Side-chain edits in a minibinder for plasmid maintenance system killer protein

The target is plasmid maintenance system killer protein.

Target sequence: MIRSFADKETARLSATGTSRRFPPDIVRWALSRLKYLHLATCPEDLREPFSNRLEMLSGNRAGQWSIRINDQWRLCFRFEGGDAFDVEIVDYH

Starting minibinder sequence: MTPEEKAVYAVYVKARKEGANSRFFRKMAVKFLIKMSRENAETRRNNPDISKESIEEMYDMFDRAFDLFIEYEAEAIALQ

Predicted structure:
């Protein structure tokens, strides 16, 4: 279950299903990933489908996971005790 | 109800009948969604000329299953 967001725009998208800041073409896919993350009970739940490209991050984001929204955008989060924290839609050029 | 909607409802009914908590329900929901995603990917792989309209319909059905699971989880919590 998602317990917190790292930014207001991701939180607004999750709560309302709409966003003015994110490109319209990713909104549907971002919402799908947020719903998947809400239902997940552990990070391994997100390893499939393979299109998620579940990845443990390093460097500045050590301790975080990501799943793919598309080639440019990812959903980043911490996962602890069956819950997701600091959920954020991140531009990954 | 569509076959997909019936299948989602059956997961909810089973979880509720067994006195399952939200976590158990989510585990069953994720298992169902992973299976559905694999079947959709296999269909695309086996049908390289599949229409954009058919692909969009597959995504719409997948999103609908998500929405139903979230709604049913909320209903289960409200009935406690």
């Amino acid at each position: 279950m998602i317990r917190s967001f790292a930014d207001k725009e991701t939180a607004r998208l999750s709560a309302t299903g709409t966003s003015r800041r994110f490109p319209p073409d990713i909104v549907r896919w971002a919402l799908s990933r947020l719903k998947y993350l809400h239902l997940a009970t552990c990070p391994e739940d997100l390893r499939e489908p393979f299109s998620n490209r579940l990845e443990m991050l390093s460097g500045n984001r050590a301790g975080q996971w990501s799943i793919r929204i598309n080639d440019q955008w990812r959903l980043c989060f911490r996962f602890e005790g069956g819950d997701a924290f600091d959920v954020e839609i991140v531009d990954y050029h | 109800m569509t076959p997909e909607e019936k299948a989602v409802y059956a997961v909810y009914v089973k979880a509720r009948k067994e006195g399952a908590n939200s976590r158990f329900f989510r585990k069953m929901a994720v298992k169902f969604l992973i299976k559905m995603s694999r079947e959709n990917a296999e269909t695309r792989r086996n049908n390289p000329d599949i229409s954009k309209e058919s692909i969009e319909e597959m995504y719409d059905m997948f999103d609908r299953a998500f929405d139903l699971f979230i709604e049913y989880e909320a209903e289960a919590i409200a009935l406690q």

Every structure and binding outcome here is a computed prediction, and none comes from a measurement.

1. Problem: What does R23E, in the binder's second helix, do? Solution: It underperforms the starting design in silico, so the start remains the reference, the best design so far. Binder R23 rests against target T41, while the glutamate variant has no reliably predicted pose. The charge reversal may be responsible, but there are no new contacts to check that against.

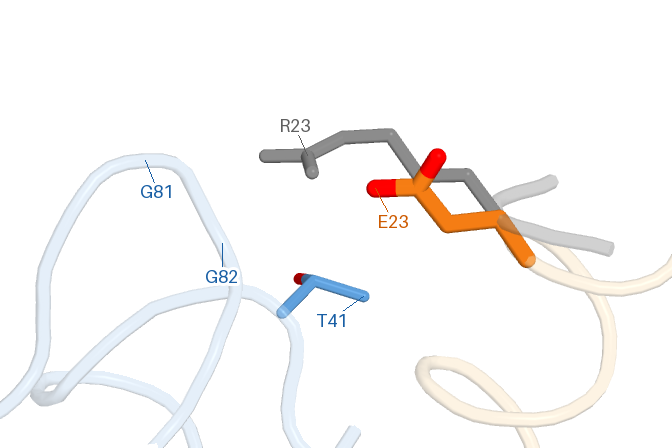
R23E laid onto the earlier design's pose near target T41, G81 and G82, with the old side chain gray, the new one orange and target residues blue. The close-ups each come from a single predicted structure, whose polar contacts are dashed; some don't hold up in repeat predictions, and the text doesn't count them.

2. Problem: How does F62M, in the binder's third helix, fare? Solution: It scores above the reference and is carried forward. The phenylalanine lies against target Y36, which the methionine only grazes, but binder F69 and I70 both gain contact with target L39. Trading a rigid ring for a flexible chain may let the helix settle better further along.

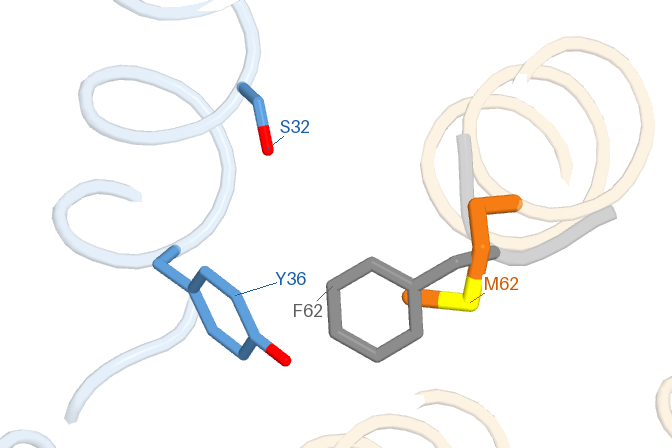
F62M, shown with target S32 and Y36.

3. Problem: What happens when Y59F removes a hydroxyl from the binder's third helix? Solution: The edit is computed to be unfavorable. The tyrosine sits against target W29, and the phenylalanine touches both W29 and R28. Elsewhere, binder F69 and I70 lose target L39, and I70 also loses target K35. Those losses plausibly outweigh the local gain.

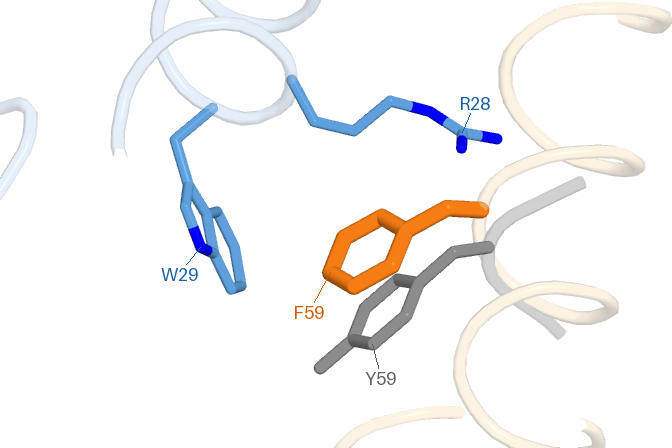
Y59F beside target R28 and W29.

4. Problem: What comes of R26V, in the binder's second helix? Solution: It comes out far behind in the prediction. Binder R26 lies along target L39 and T41 and hydrogen-bonds to the backbone of target A40 and G82. The variant cannot be placed with confidence, probably because valine's short, branched side chain has neither the reach nor the hydrogen-bond donors.

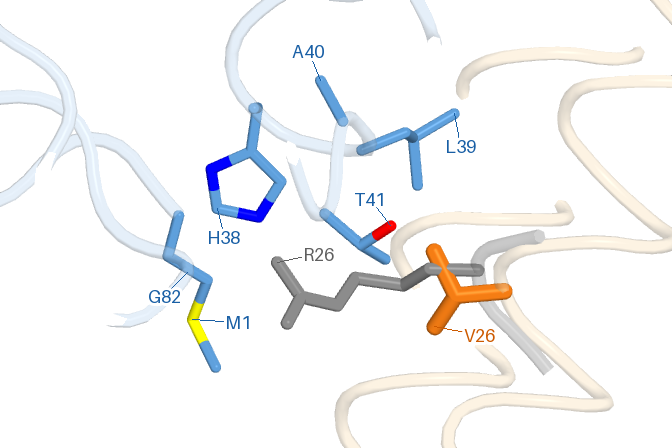
R26V laid onto the earlier design's pose, with target M1, H38, L39, A40, T41 and G82.

5. Problem: How does R26A do at the same position? Solution: It scores far below the reference. Again no dependable pose emerges. Alanine removes nearly all of the side chain that meets the target around L39, A40 and T41, which suggests that the trouble with valine goes beyond its branching to the loss of arginine itself.

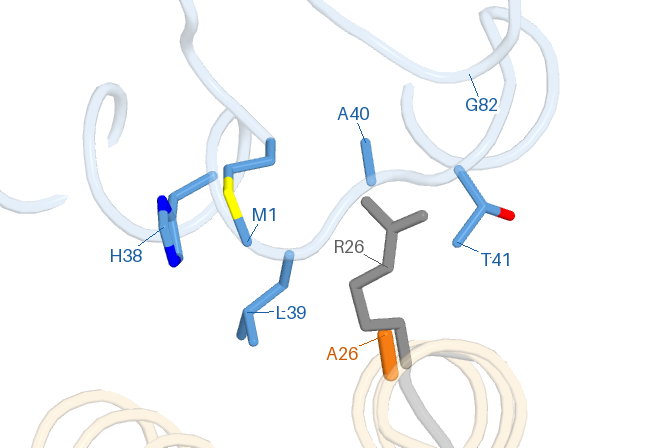
R26A with target M1, H38, L39, A40, T41 and G82.

6. Problem: What is the effect of F66M, in the binder's third helix? Solution: It outperforms the reference by a wide margin in silico and takes its place. Methionine keeps the ring's contacts with target K35, Y36 and L39 and adds S32. Binder D63 gains a hydrogen bond to target S32, binder E73 gains one to target H38, and binder D67 settles against target K35, although binder K27 loses its salt bridge to target D45. A pliable side chain seems to let the binder and target helices fit more closely.

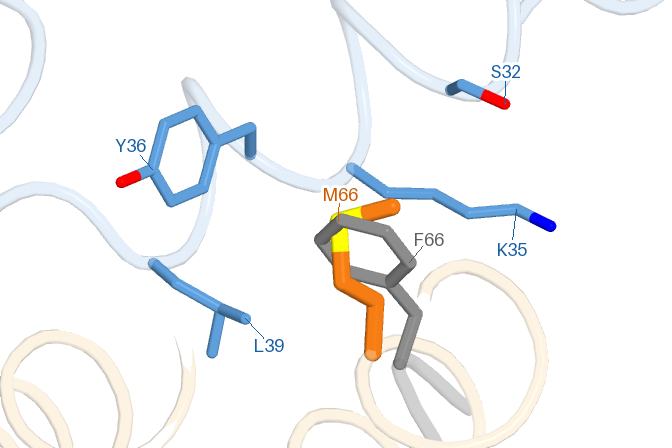
F66M among target S32, K35, Y36 and L39.

7. Problem: Where does R23K, in the binder's second helix, land? Solution: It scores about level with the reference and is not kept. Lysine leans on target T41 as arginine does. Set beside the glutamate result, this suggests that either long, positive side chain suits the position.

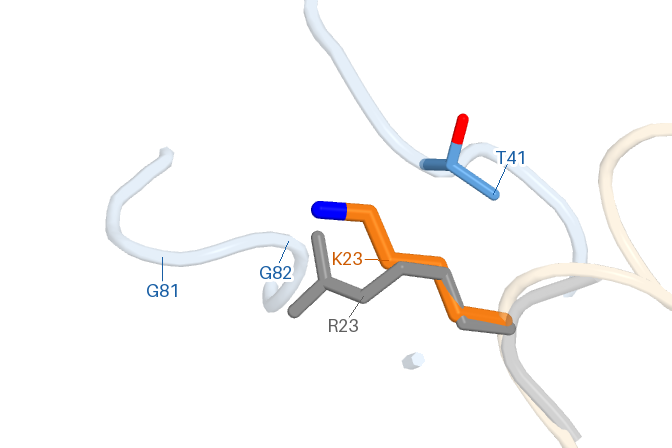
R23K near target T41, G81 and G82.

8. Problem: What follows from E56Q, in the binder's third helix? Solution: The prediction is essentially unchanged, and E56 stays. The glutamate forms a salt bridge with target R28, which neutral glutamine hardly reaches. That bridge appears dispensable, perhaps because binder D60 can also pair with this arginine.

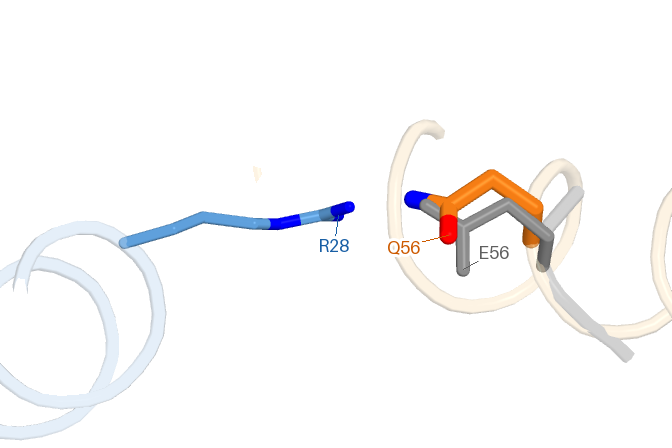
E56Q, shown with target R28.

9. Problem: How does the model rate I34V, in the binder's second helix? Solution: It finds the variant about as likely to bind as the reference, which stands. Both side chains rest against target E48, so isoleucine's extra carbon seems to contribute little.

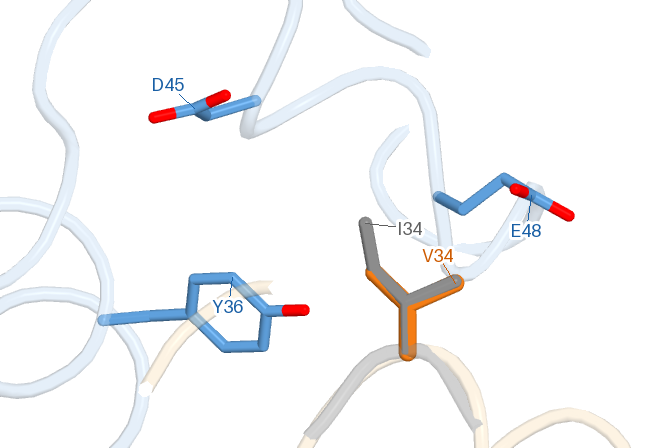
I34V with target Y36, D45 and E48.

10. Problem: What does R26M do in the binder's second helix? Solution: This variant is far less likely to bind, by the model. In the current reference, the arginine touches target M1, L39 and T41 and hydrogen-bonds to the A40 backbone. Methionine touches only target H38 and L39, and binder L33 loses target Y36. Length alone apparently cannot replace arginine's polar, charged tip, which valine and alanine also lack.

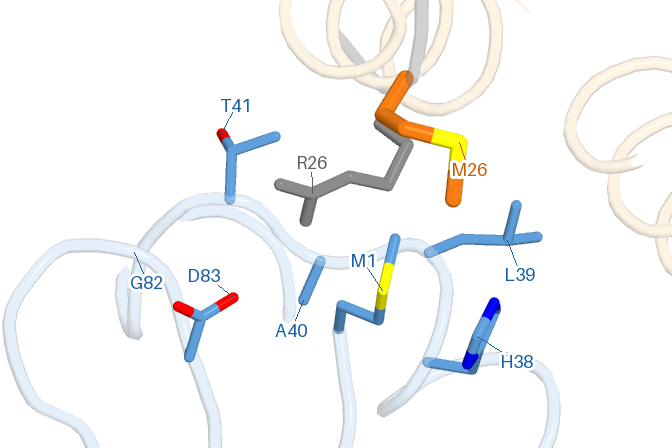
R26M among target M1, H38, L39, A40, T41, G82 and D83.

11. Problem: How does V30K, in the binder's second helix, compare? Solution: It scores below the reference. Valine contacts target L39 and D45, whereas lysine forms a salt bridge with D45 and gives up L39. Binder K27, L33 and E73 also lose their contacts with target T41, Y36 and H38, respectively. The new charge pair probably cannot repay the disturbed fit.

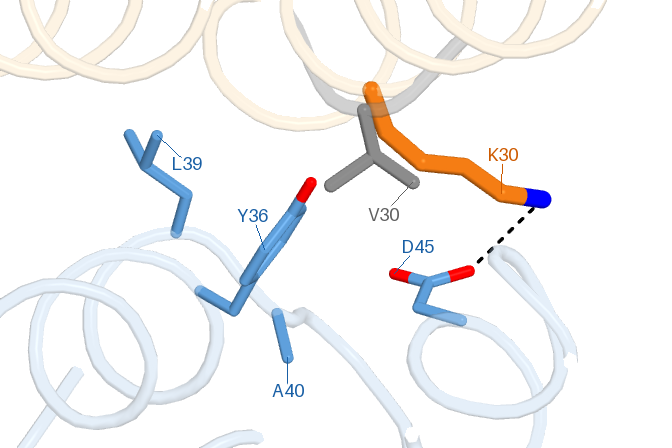
V30K beside target Y36, L39, A40 and D45.

12. Problem: What happens with L33R, one turn further along that helix? Solution: It underperforms in silico. Arginine keeps leucine's contact with target Y36 and adds hydrogen bonds to the backbone of target D45 and E48, while binder A29 picks up target L39. However, binder V30 loses target L39, binder M66 loses target S32, and the bridge from binder E56 to target R28 breaks. Making room for arginine may shift the surrounding interface.

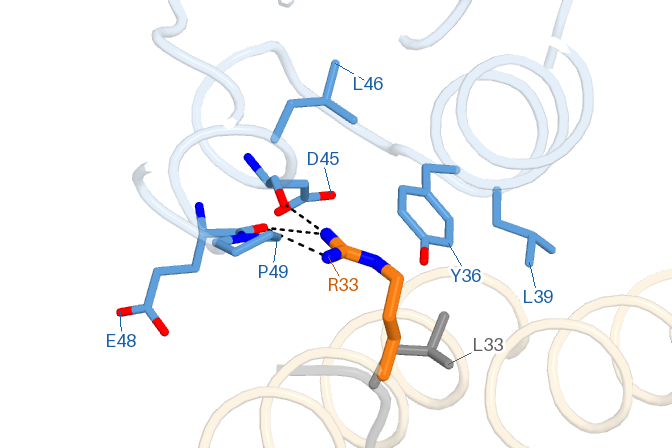
L33R with target Y36, L39, D45, L46, E48 and P49.

13. Problem: What comes of A76I, late in the binder's third helix? Solution: It comes out ahead in the prediction and becomes the reference. Neither residue makes a lasting contact with the target, so the contacts do not explain the gain.

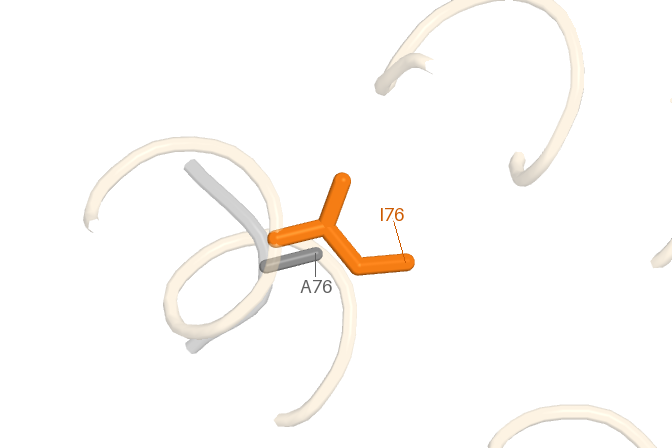
A76I, with no target residue close enough to draw.

14. Problem: How does R23K fare when the binder carries I76? Solution: It ties with the reference in silico, and R23 stays. Here the arginine only brushes target T41 and G82, while lysine sits more fully against T41. As in round 7, the two appear interchangeable.

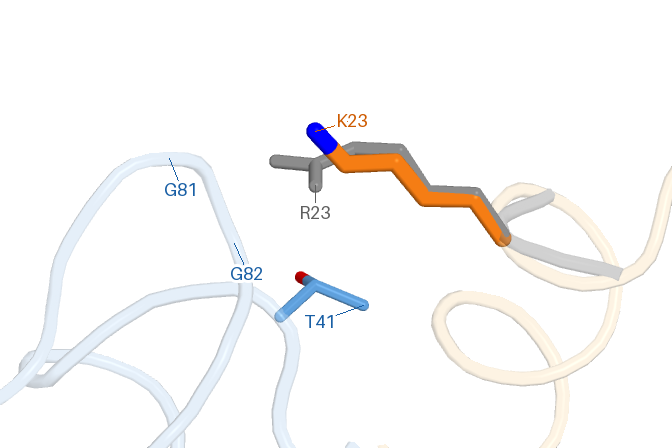
R23K, shown with target T41, G81 and G82.

15. Problem: What is the effect of F24Q, in the binder's second helix? Solution: The edit is computed to be roughly neutral and is left behind. Neither the aromatic ring nor the polar amide consistently meets the target, which may be why such different chemistry is tolerated.

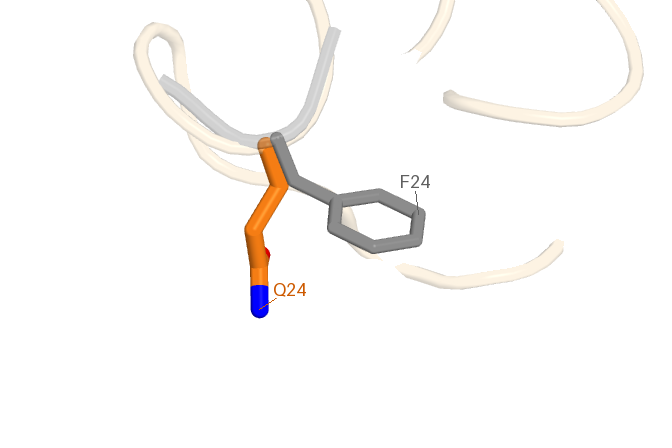
F24Q, with no target residue near enough to show.

16. Problem: Where does I77L, near the end of the binder's third helix, land? Solution: It scores about the same, leaving the reference in place. Both isomers just skim target M1, so the position of the branch probably matters little at this edge of the site.

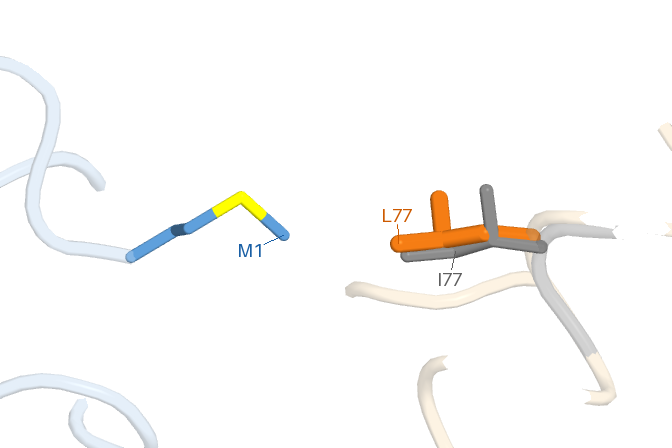
I77L beside target M1.

17. Problem: What does E56M do in the binder's third helix? Solution: It comes out about even in the prediction and is not adopted. The salt bridge to target R28 gives way to contact with target W29, whose ring is a natural partner for methionine. Since glutamine is tolerated too, this position seems not to need a charge.

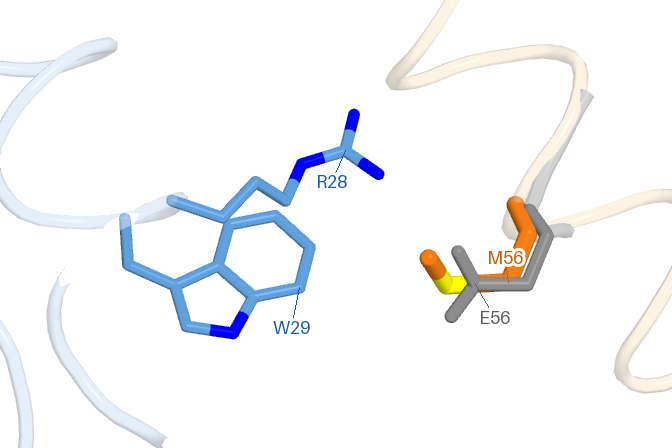
E56M with target R28 and W29.

18. Problem: How does Y59H, also in the binder's third helix, compare? Solution: The model sees little difference, and Y59 stays. Histidine lies against target W29 as tyrosine does. Both rings carry a polar group that phenylalanine lacks, which might account for round 3, although that round uses an earlier reference.

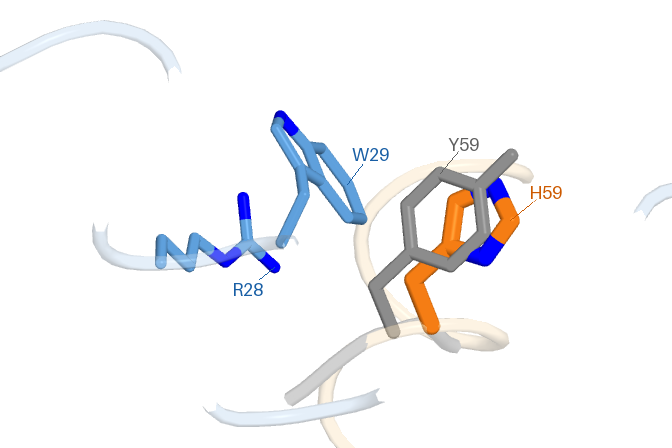
Y59H near target R28 and W29.

The best design overall carries F62M, F66M and A76I, and it scores far above the start in silico, with a confidently predicted interface.

Final sequence: MTPEEKAVYAVYVKARKEGANSRFFRKMAVKFLIKMSRENAETRRNNPDISKESIEEMYDMMDRAMDLFIEYEAEIIALQ

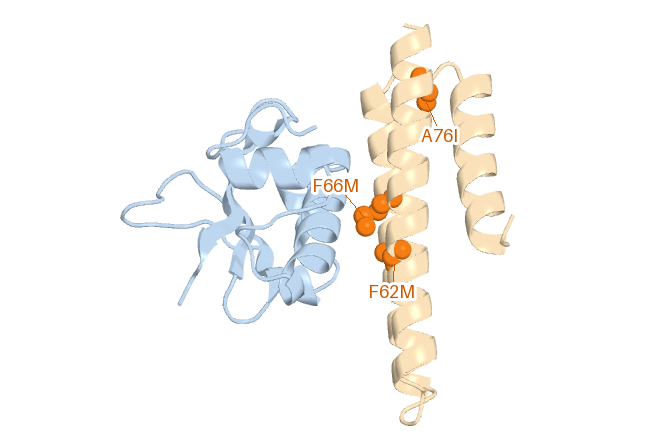
The whole final complex, with the target pale blue, the binder pale orange and the side chains that differ from the start as orange spheres.

What does this target want from a binder? The predictions favor two helices covering target L39 and its neighbors K35 and Y36. On the binder's second helix, they strongly favor arginine at 26, which reaches the target loop at A40 and T41 and hydrogen-bonds to its backbone. Nonpolar side chains suit binder positions 30, 33 and 34, and either arginine or lysine serves at 23.

On the third helix, they favor methionine over phenylalanine at 62 and especially at 66, with binder F69 and I70 against target L39 and a polar ring at 59 against target W29. Around this core, binder D63 and E73 hydrogen-bond to target S32 and H38, and binder R38, D60 and D67 pair with target E48, R28 and K35, though no round edits those polar positions. Isoleucine is preferred to alanine at binder position 76 for no visible reason, while 24, 56 and 77 tolerate the edits tried.

The predictions argue against replacing binder R26, putting glutamate at 23 or using phenylalanine at 59. They also disfavor lysine at 30 and arginine at 33, where a new salt bridge or hydrogen bond comes at the expense of existing packing.